User: The target is a putative toxin component of a toxin-antitoxin system, PIN family, from Thermococcus sp.; the chain may be one domain of it. The binder is a nanobody, and both chains are numbered sequentially from their first residue.
Target: MKVVLDTNVVLGALIKPNGLASLLVRALDRERLVNYTSEDALTELSLKVAILQENERLSPTWKKTLAHFIAASEIVSPLHRFEICRDADDDKWLEIAYEAKADFILTWDRIFWI
Starting nanobody: QVQLVESGGGSVQAGGSLRLSCAASGNTDDLDDMGWFRQGPGKEREGVASINLVLKRTYYTDSVKGRFTISQDNAKNTIYLQMNSLKPEDTAMYFCAGSDRFAPPPLLVGAYAYWGRGTQVTVSS

Predicted complex (target, then binder):
């Protein structure tokens, strides 16, 4: 099963070690779940993790969780640009999902079915 | 308390190759980013290549892209710089550097807190 986790789901896993997001990240590579990401998505993640680190909001195990997320993810370089979402920052998740032929995009408040 | 030790420097003719190594020891769990910097005679220290040890993202200064490759070996707390197609302009003291900041501005000297003593690379024409 091919999925795309948005940045806020990944950040949730780094903040709360026993929450639902942490369970999803730990399930990557083990439950036949493969995550797909992009350089743009990793740039957004990296900046937000740095902010959380400065504010001491990260769990003690955050590096292990992030390292697992990276190891269990494939990086794609989307060839197509979309202008579909109400929030333009969300177009990159559709672009990743299109390039990877992902089955789902996972966010905190919804699942985007493809 | 991180110590960085470079090795693999030396003399080579233009067009040749060298591989630099940097071994980290001490409180290495606090390192999030490592890189290579160089300083030629009478020049300021400049960034060459860096790697985020968590994200595995790499950065290169323009003058080395396609010729130099940074890599890591997590099991040995070691990074490498493979230098191919060397030019006389690459002659410099090469320094390993480390940062305990997650995602520091890449290749910026002031963003790195830990430094090795350096290893000399000399490229003759």
């Amino acid at each position: 099963m091919k999925v795309v986790l948005d940045t806020n789901v990944v950040l949730g896993a780094l903040i709360k070690p026993n929450g639902l997001a942490s369970l999803l990240v730990r399930a990557l590579d083990r439950e036949r779940l493969v995550n797909y990401t992009s350089e743009d998505a990793l740039t957004e993640l990296s900046l937000k993790v740095a902010i959380l680190q400065e504010n001491e909001r990260l769990s003690p195990t955050w590096k292990k969780t992030l390292a697992h997320f990276i190891a269990a993810s494939e990086i794609v370089s989307p060839l197509h640009r979309f202008e579909i979402c109400r929030d333009a920052d969300d177009d990159k998740w559709l672009e990743i999902a299109y390039e990877a032929k992902a089955d789902f995009i996972l966010t905190w408040d919804r699942i985007f079915w493809i | 308390q991180v110590q960085l030790v470079e090795s693999g420097g030396g003399s080579v003719q233009a067009g040749g190759s060298l591989r630099l190594s940097c071994a980290a020891s001490g409180n290495t769990d606090d390192l999030d980013d490592m890189g290579w910097f160089r300083q030629g005679p009478g020049k300021e220290r400049e960034g060459v290549a860096s790697i985020n040890l968590v994200l595995k993202r790499t950065y290169y200064t323009d003058s080395v892209k396609g010729r130099f490759t940074i890599s890591q070996d997590n099991a040995k707390n070691t990074i490498y710089l493979q230098m191919n197609s060397l030019k006389p302009e690459d002659t410099a003291m090469y320094f390993c550097a480390g940062s305990d900041r997650f995602a520091p501005p890449p290749l910026l000297v002031g963003a790195y807190a830990y430094w090795g003593r350096g290893t000399q690379v000399t490229v003759s024409s």
What is this protein, and where does the nanobody sit on it?

Model: PIN-domain toxins are typically ribonucleases that cut RNA. The site here is a helical surface. Its middle is greasy, with the target's L42, L45, V49, A50, W62, L66, A67 and I70, while S46 and T43 add small polar spots. Charged and polar residues, E39, Q53, E54 and K63, complete it.

User: How does the starting nanobody hold on, and how solid is that picture?

Model: Every structure and every ranking discussed here is calculated by a model; none has been tested at the bench. In the modelled starting complex, all three binding loops take part. In CDR1, the backbone of D29 hydrogen-bonds to the target's K63, and D32 forms a salt bridge with that same lysine. In CDR2, V54 rests against L66, L55 sits against S46, L66 and I70, and R57 pairs with E39 while also touching L42 and T43. In CDR3, F102 covers S46, V49, A50, W62 and L66, and its backbone hydrogen-bonds to Q53.

User: Take the first round: D29->R in CDR1 together with A103->G in CDR3. What happens?

Model: With D29->R and A103->G, predicted affinity falls, so the working design stays as it is. D29 starts with its backbone hydrogen bond to the target's K63, and A103 only grazes S46. Afterwards the model cannot place either new side chain with confidence. One plausible reason is that R29 brings positive charge close to the positively charged K63, but the two substitutions are not separated.

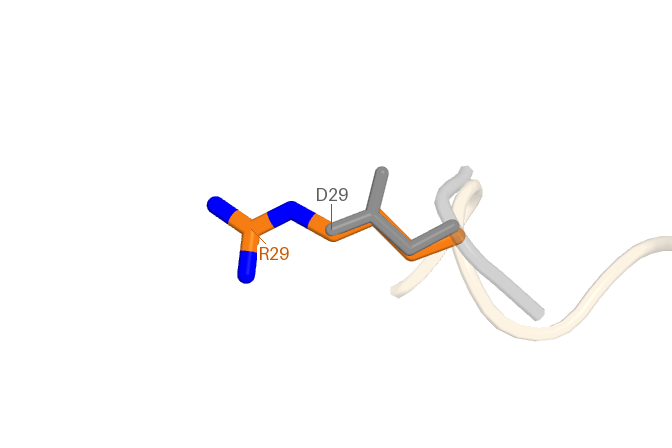
Close-up of binder substitution D29->R, with the old side chain gray and the new one orange; target residues would be blue, but none is close enough to be drawn. Each close-up shows one of several predicted models, with close polar atoms joined by dashes; the text follows the consensus of the predictions, so the two can differ.

User: Now a single substitution in CDR2, R57->V. Does a short greasy side chain do as well as the arginine?

Model: R57->V is a poorer predicted binder, and R57 is kept. The arginine has a salt bridge with the target's E39, a hydrogen bond to T43, and contact with L42 and T43. V57 has no reliably modelled position. Valine is short and uncharged, so it cannot replace the salt bridge, which probably explains the drop.

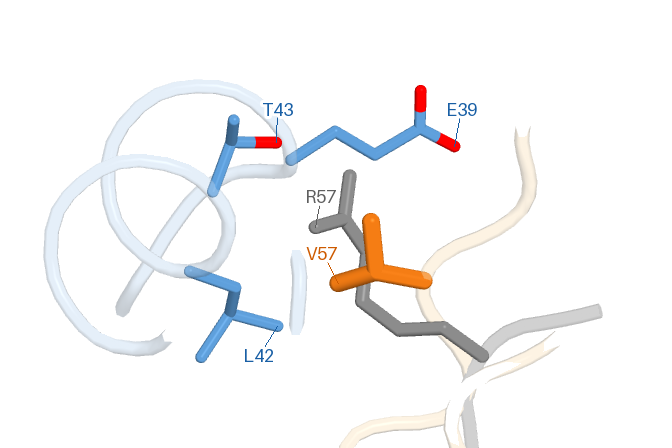
Close-up of binder substitution R57->V near the target's E39, L42 and T43.

User: Next come V54->L in CDR2 and D100->E in CDR3, both modest changes in size. How do they fare?

Model: V54->L with D100->E is favored by the calculation, and both move into the working design. V54 touches only the target's L66, whereas L54 also reaches W62 and K63. At position 100, the acid merely grazes Q53 both before and after. The larger greasy side chain at 54 is the likelier source of the gain, though the pair is never split.

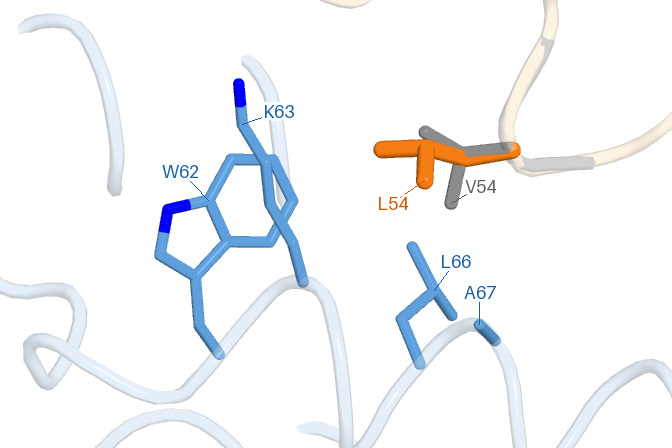
Close-up of binder substitution V54->L near the target's W62, K63, L66 and A67.

User: Three together now: K56->Y in CDR2, with E100->T and R101->A in CDR3. What does the model say?

Model: For K56->Y, E100->T and R101->A, predicted binding is reduced, and none is carried forward. K56 has no steady contact with the target to begin with, and E100 and R101 each make only slight contact with Q53. All three replacements are placed without confidence. Such weak starting contacts do not explain the loss, and nothing shows which substitution matters most.

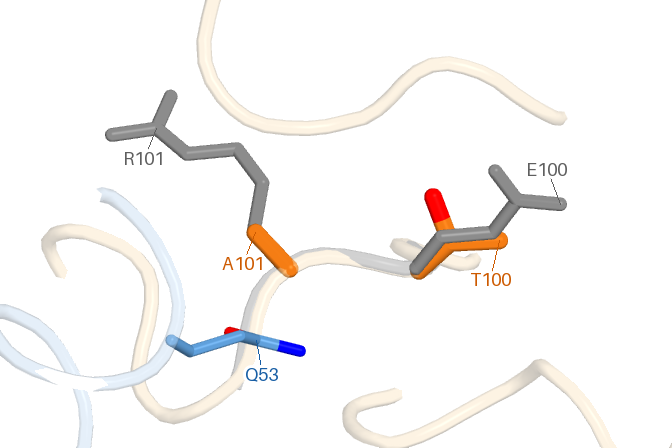
Close-up of binder substitutions E100->T and R101->A near the target's Q53.

User: Another triple: T28->V in CDR1, plus L55->I and R57->T in CDR2. Better or worse than the working design?

Model: T28->V, L55->I and R57->T together make a poorer predicted binder, so the working design does not change. Position 28 has no steady contact either way. I55 keeps L55's contacts with the target's S46, L66 and I70 and adds L42 and L45. T57, however, keeps only L42, losing the salt bridge with E39 and the hydrogen bond to T43. In CDR1, D32 also loses a hydrogen bond to Q53. The lost charge pairing at 57 may outweigh the extra greasy contact, but the round cannot prove it.

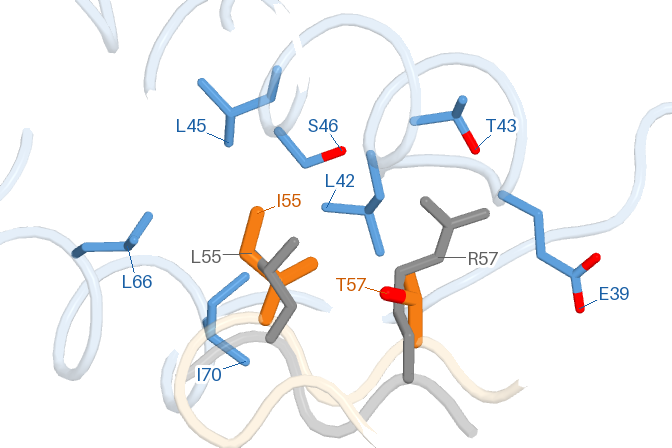
Close-up of binder substitutions L55->I and R57->T near the target's E39, L42, T43, L45, S46, L66 and I70.

User: What about D32->H in CDR1 with L54->D in CDR2?

Model: D32->H with L54->D is strongly disfavored by the calculation, and both are dropped. D32 has been holding the target's K63 by a salt bridge and Q53 by a hydrogen bond, while L54 lies against W62, K63 and L66. Neither replacement has a dependable modelled position. The round removes an acid that faces a lysine and puts another acid into a largely greasy contact. Either could hurt, and their shares remain unknown.

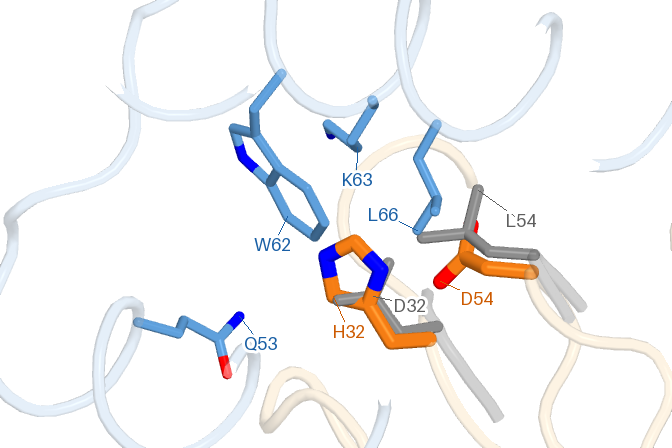
Close-up of binder substitutions D32->H and L54->D near the target's Q53, W62, K63 and L66.

User: D33->F is a lone substitution in CDR1, trading an acid for a large aromatic ring. Where does that lead?

Model: With D33->F, predicted affinity rises, and F33 joins the working design. The interface offers no explanation: neither D33 nor F33 has a steady contact with the target. An indirect effect within the nanobody is possible, but the contacts cannot show one.

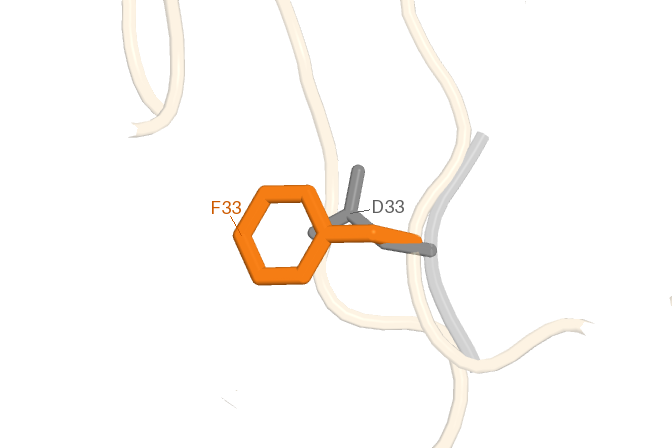
Close-up of binder substitution D33->F, with no target residue close enough to be drawn.

User: Back to position 57 in CDR2, this time R57->L, alone. Can leucine stand in for the arginine?

Model: R57->L is a better predicted binder, and L57 is carried forward. The arginine's salt bridge with the target's E39 and its hydrogen bond to T43 disappear, yet L57 still lies against E39 and L42. Leucine is longer than the valine tried earlier, so it may reach the greasy surface well enough to repay the lost polar contacts.

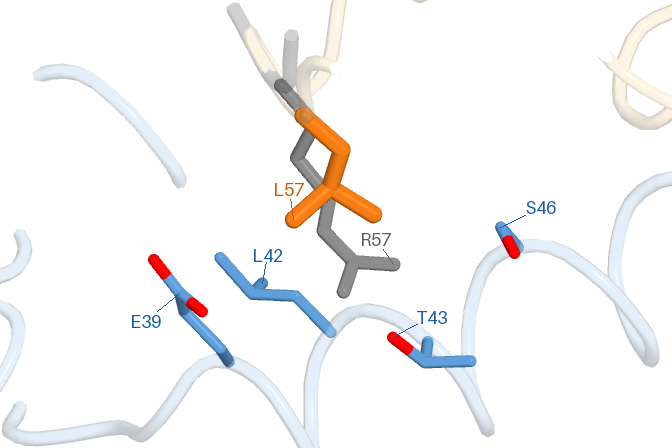
Close-up of binder substitution R57->L near the target's E39, L42, T43 and S46.

User: Then D30->W in CDR1 is paired with L57->S in CDR2. How does the calculation judge them?

Model: D30->W and L57->S bring a sharp fall in predicted affinity, and the working design keeps D30 and L57. Position 30 barely meets the target's K63 with either residue. L57, by contrast, gives up its contact with E39 and L42, and S57 finds nothing steady instead. Serine is small and polar, which fits that loss, although W30 may contribute too.

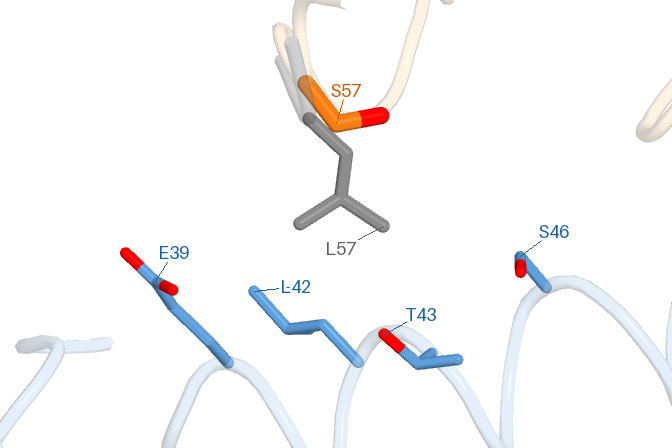
Close-up of binder substitution L57->S near the target's E39, L42, T43 and S46.

User: L55->F in CDR2 puts a bulky aromatic ring at the site. Does it help?

Model: L55->F is disfavored by the calculation, and L55 stays. F55 actually touches more of the target, adding L42 and L45 to S46, L66 and I70. Next door, though, L54 loses W62 and K63 and gains only A67. The larger ring may crowd its neighbor, so more contact at one position does not guarantee stronger predicted binding.

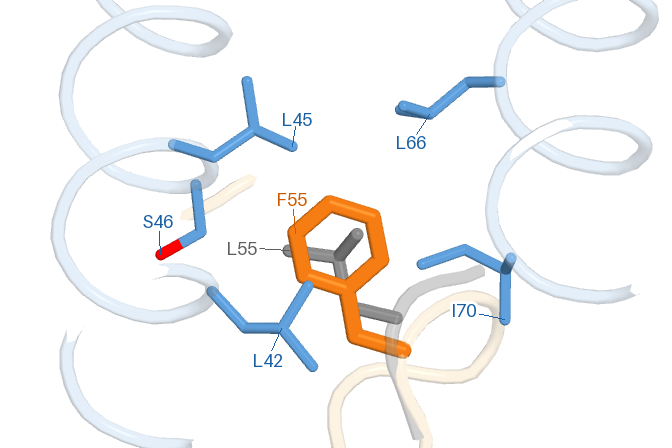
Close-up of binder substitution L55->F near the target's L42, L45, S46, L66 and I70.

User: And L55->I with L57->T, both in CDR2?

Model: L55->I plus L57->T is a much poorer predicted binder, and neither is kept. I55 spreads over the target's L42, L45, S46, L66 and I70, while T57 loses the contact with E39 and L42 and settles on nothing. Threonine's smaller, more polar side chain is the likelier weakness, but this round alone does not isolate it.

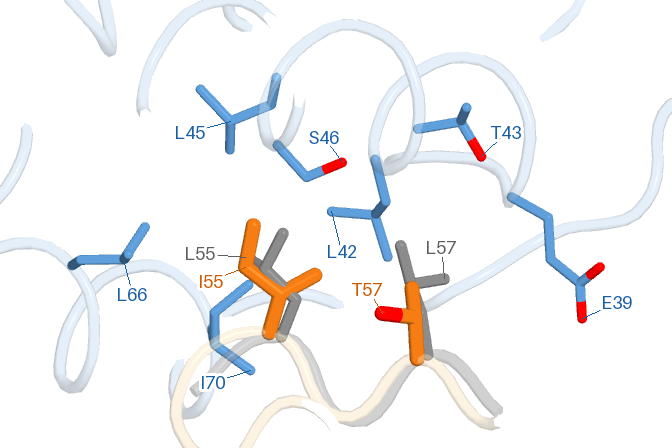
Close-up of binder substitutions L55->I and L57->T near the target's E39, L42, T43, L45, S46, L66 and I70.

User: Suppose position 55 takes a negative charge instead: L55->D, on its own.

Model: Predicted binding is greatly reduced by L55->D, and the leucine remains. L55 rests on the target's S46, L66 and I70; D55 has no confident position at all. A charged side chain is poorly suited to a mostly greasy surface, which is the simplest reading.

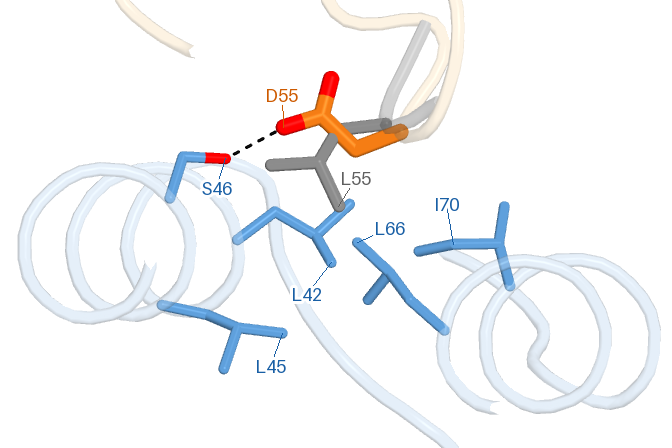
Close-up of binder substitution L55->D near the target's L42, L45, S46, L66 and I70.

User: Now L55->I by itself. What does the change of shape do?

Model: L55->I leaves predicted binding essentially unchanged, so the working design keeps L55. I55 gains the target's L42 and L45, holds S46 and I70, and gives up L66, while L57 picks up T43. Both side chains are greasy and equal in size, which fits the near tie.

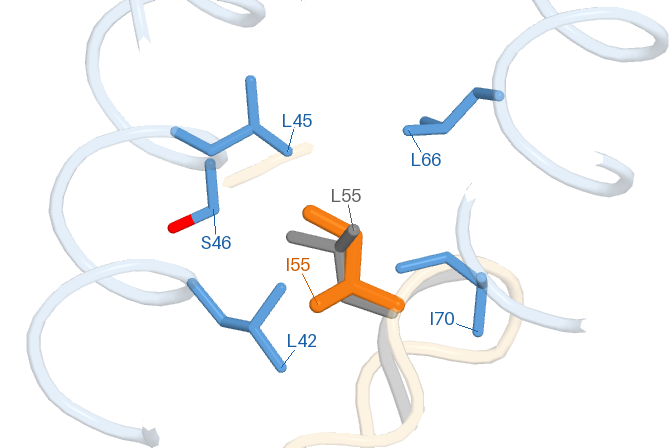
Close-up of binder substitution L55->I near the target's L42, L45, S46, L66 and I70.

User: Next door, L54->F tests an aromatic ring beside the target's tryptophan. Is that a good match?

Model: L54->F is a poorer predicted binder, and L54 is retained. The leucine touches the target's W62, K63 and L66, but F54 keeps only K63. The ring's greater bulk probably fits less well here, despite the aromatic residue nearby.

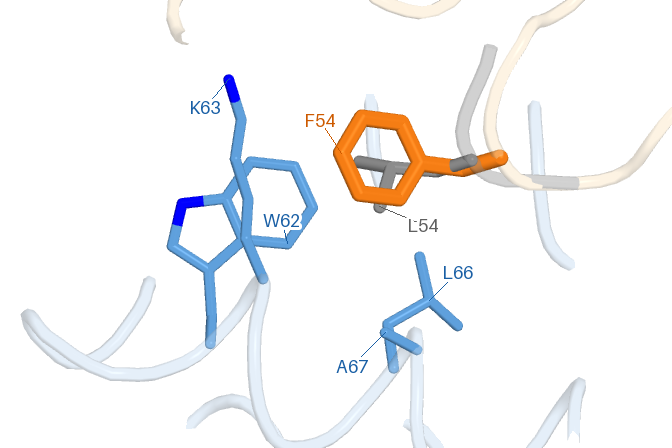
Close-up of binder substitution L54->F near the target's W62, K63, L66 and A67.

User: The same position has a lysine nearby. Could L54->E exploit it?

Model: With L54->E, predicted affinity falls, and the substitution is not adopted. E54 only skims the target's K63, L66 and I70, and contact with W62 is gone. No salt bridge with K63 appears in the model. An acid probably sits poorly among these greasy neighbors.

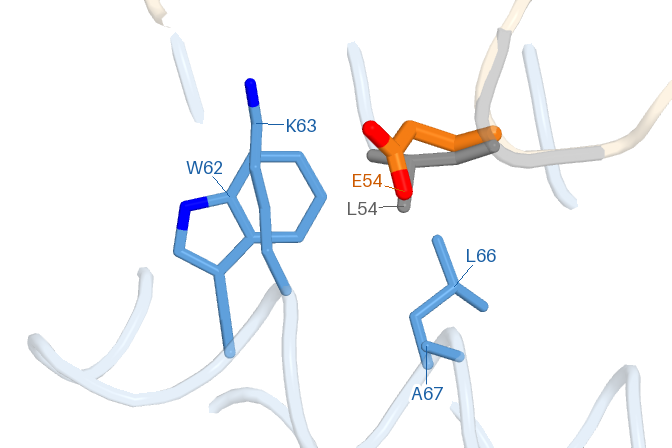
Close-up of binder substitution L54->E near the target's W62, K63, L66 and A67.

User: Three at once: L54->I and L55->I in CDR2, with A103->P in CDR3. What is the verdict?

Model: L54->I, L55->I and A103->P together are favored by the calculation, and all three enter the working design. I54 keeps the target's W62, K63 and L66, while I55 adds L42 and L45 to its leucine predecessor's contacts. P103 gives up A103's contact with L47, and F102 loses L66. Elsewhere, D30's backbone hydrogen-bonds to K63, D32 touches W62, and R101's side chain hydrogen-bonds to the backbone of Q53. Since L55->I alone is neutral earlier, the gain probably needs I54, P103 or the combination.

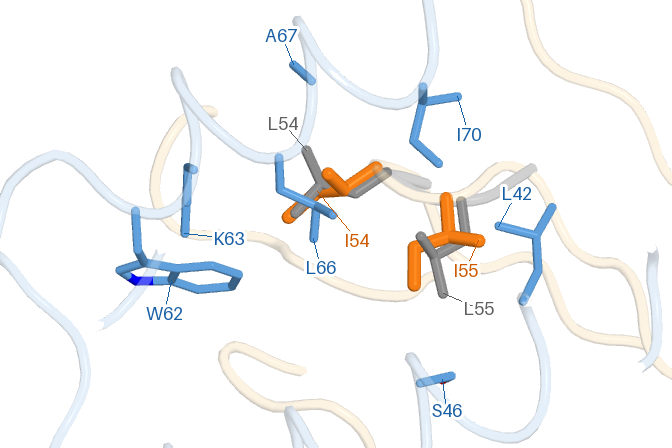
Close-up of binder substitutions L54->I and L55->I near the target's L42, S46, W62, K63, L66, A67 and I70.

User: Does it matter if I55->L reverses one of those, alongside P104->I in CDR3?

Model: I55->L with P104->I makes no real difference to predicted binding, and the working design keeps I55 and P104. L55 gives up the target's L42 and L45 but retains S46, L66 and I70. Position 104 touches A50 either way. Swapping one greasy side chain for another at both places seems to be tolerated.

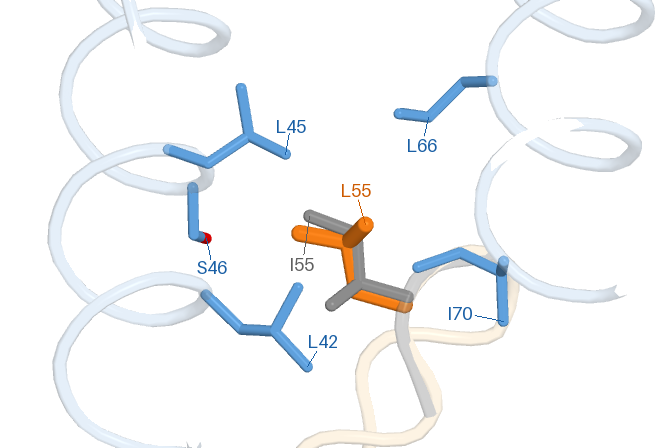
Close-up of binder substitution I55->L near the target's L42, L45, S46, L66 and I70.

User: Then D29->G in CDR1, with N52->T and L57->T in CDR2?

Model: D29->G, N52->T and L57->T are strongly disfavored as a group, and all are rejected. The starting points are D29's backbone hydrogen bond to the target's K63, N52's faint touch on S46, and L57's contact with L42 and T43. None of the new residues is placed with confidence. Glycine's added flexibility could unsettle CDR1, but the blame cannot be divided among the three.

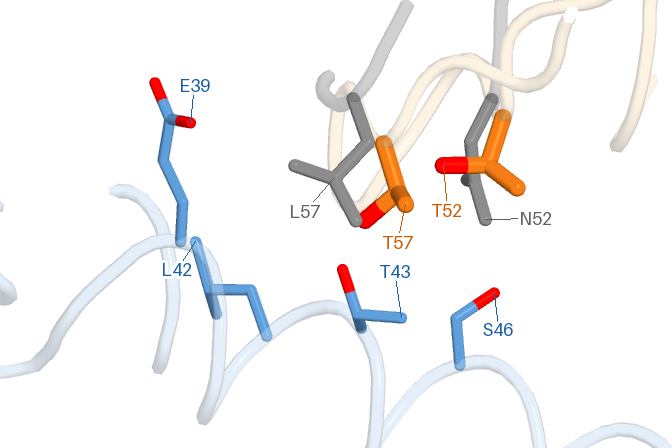
Close-up of binder substitutions L57->T and N52->T near the target's E39, L42, T43 and S46.

User: L57->T also appears with E100->D and P104->E, both in CDR3. How does that set compare?

Model: L57->T, E100->D and P104->E give roughly the same predicted affinity, so the working design stands. T57 keeps the target's L42 but loses T43, D100 still just brushes Q53, and E104 trades A50 for L47. Y59 also gains a hydrogen bond to S46. That new polar contact may offset the smaller side chain at 57. Threonine there is therefore not ruinous in every setting.

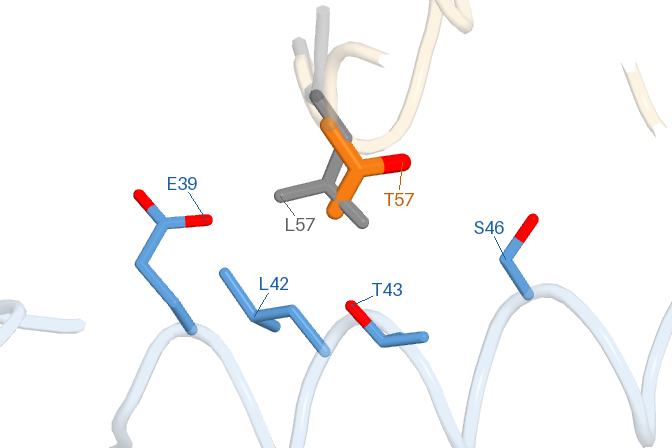
Close-up of binder substitution L57->T near the target's E39, L42, T43 and S46.

User: Which design comes out on top, and what does it carry?

Model: The best is the one set by the round with I54, I55 and P103. Relative to the start, it also carries F33, L57 and E100, and it is a far better predicted binder.
Final nanobody: QVQLVESGGGSVQAGGSLRLSCAASGNTDDLDFMGWFRQGPGKEREGVASINLIIKLTYYTDSVKGRFTISQDNAKNTIYLQMNSLKPEDTAMYFCAGSERFPPPPLLVGAYAYWGRGTQVTVSS

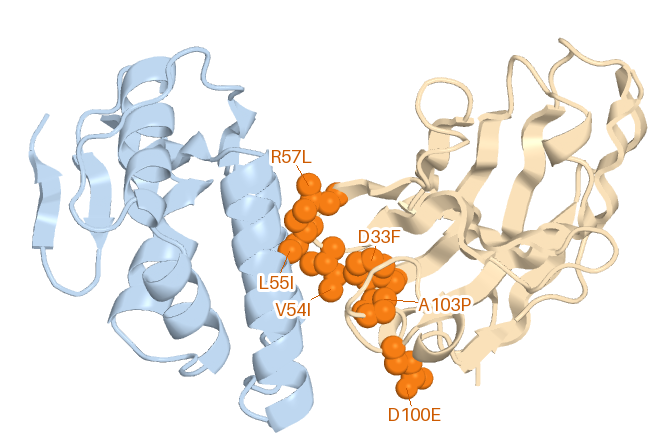
The whole final complex, with the target pale blue, the nanobody pale orange, and the side chains that differ from the start shown as orange spheres.

User: So what does this target want from a binder?

Model: The predictions favor a greasy CDR2 edge framed by a few polar anchors. Position 54 wants a medium-sized aliphatic side chain against the target's W62, K63 and L66: leucine or isoleucine appears in the favored rounds, while phenylalanine and glutamate each lower predicted affinity. Position 55 accepts leucine or isoleucine about equally against S46 and I70; phenylalanine is worse and aspartate much worse. At 57, leucine beats arginine, which itself beats valine. Serine and threonine mostly appear in losing sets, though threonine holds level in one.

Around that edge, D32 is worth keeping for its modelled salt bridge with the target's K63, although it is only ever changed alongside L54. D29 offers K63 a backbone hydrogen bond, and both rounds that alter it do worse, always with other substitutions present. In CDR3, F102 covers S46, V49, A50 and W62 and is never varied, so its importance is inferred from contacts alone. R101 helps hold Q53, with similar uncertainty. F33 is favored without any contact to explain it.

What to avoid, on these predictions, is an acid at 54 or 55, or an aromatic ring at either. It is also unwise to judge a substitution by how much surface it touches: F55 touches more of the target and still ranks lower.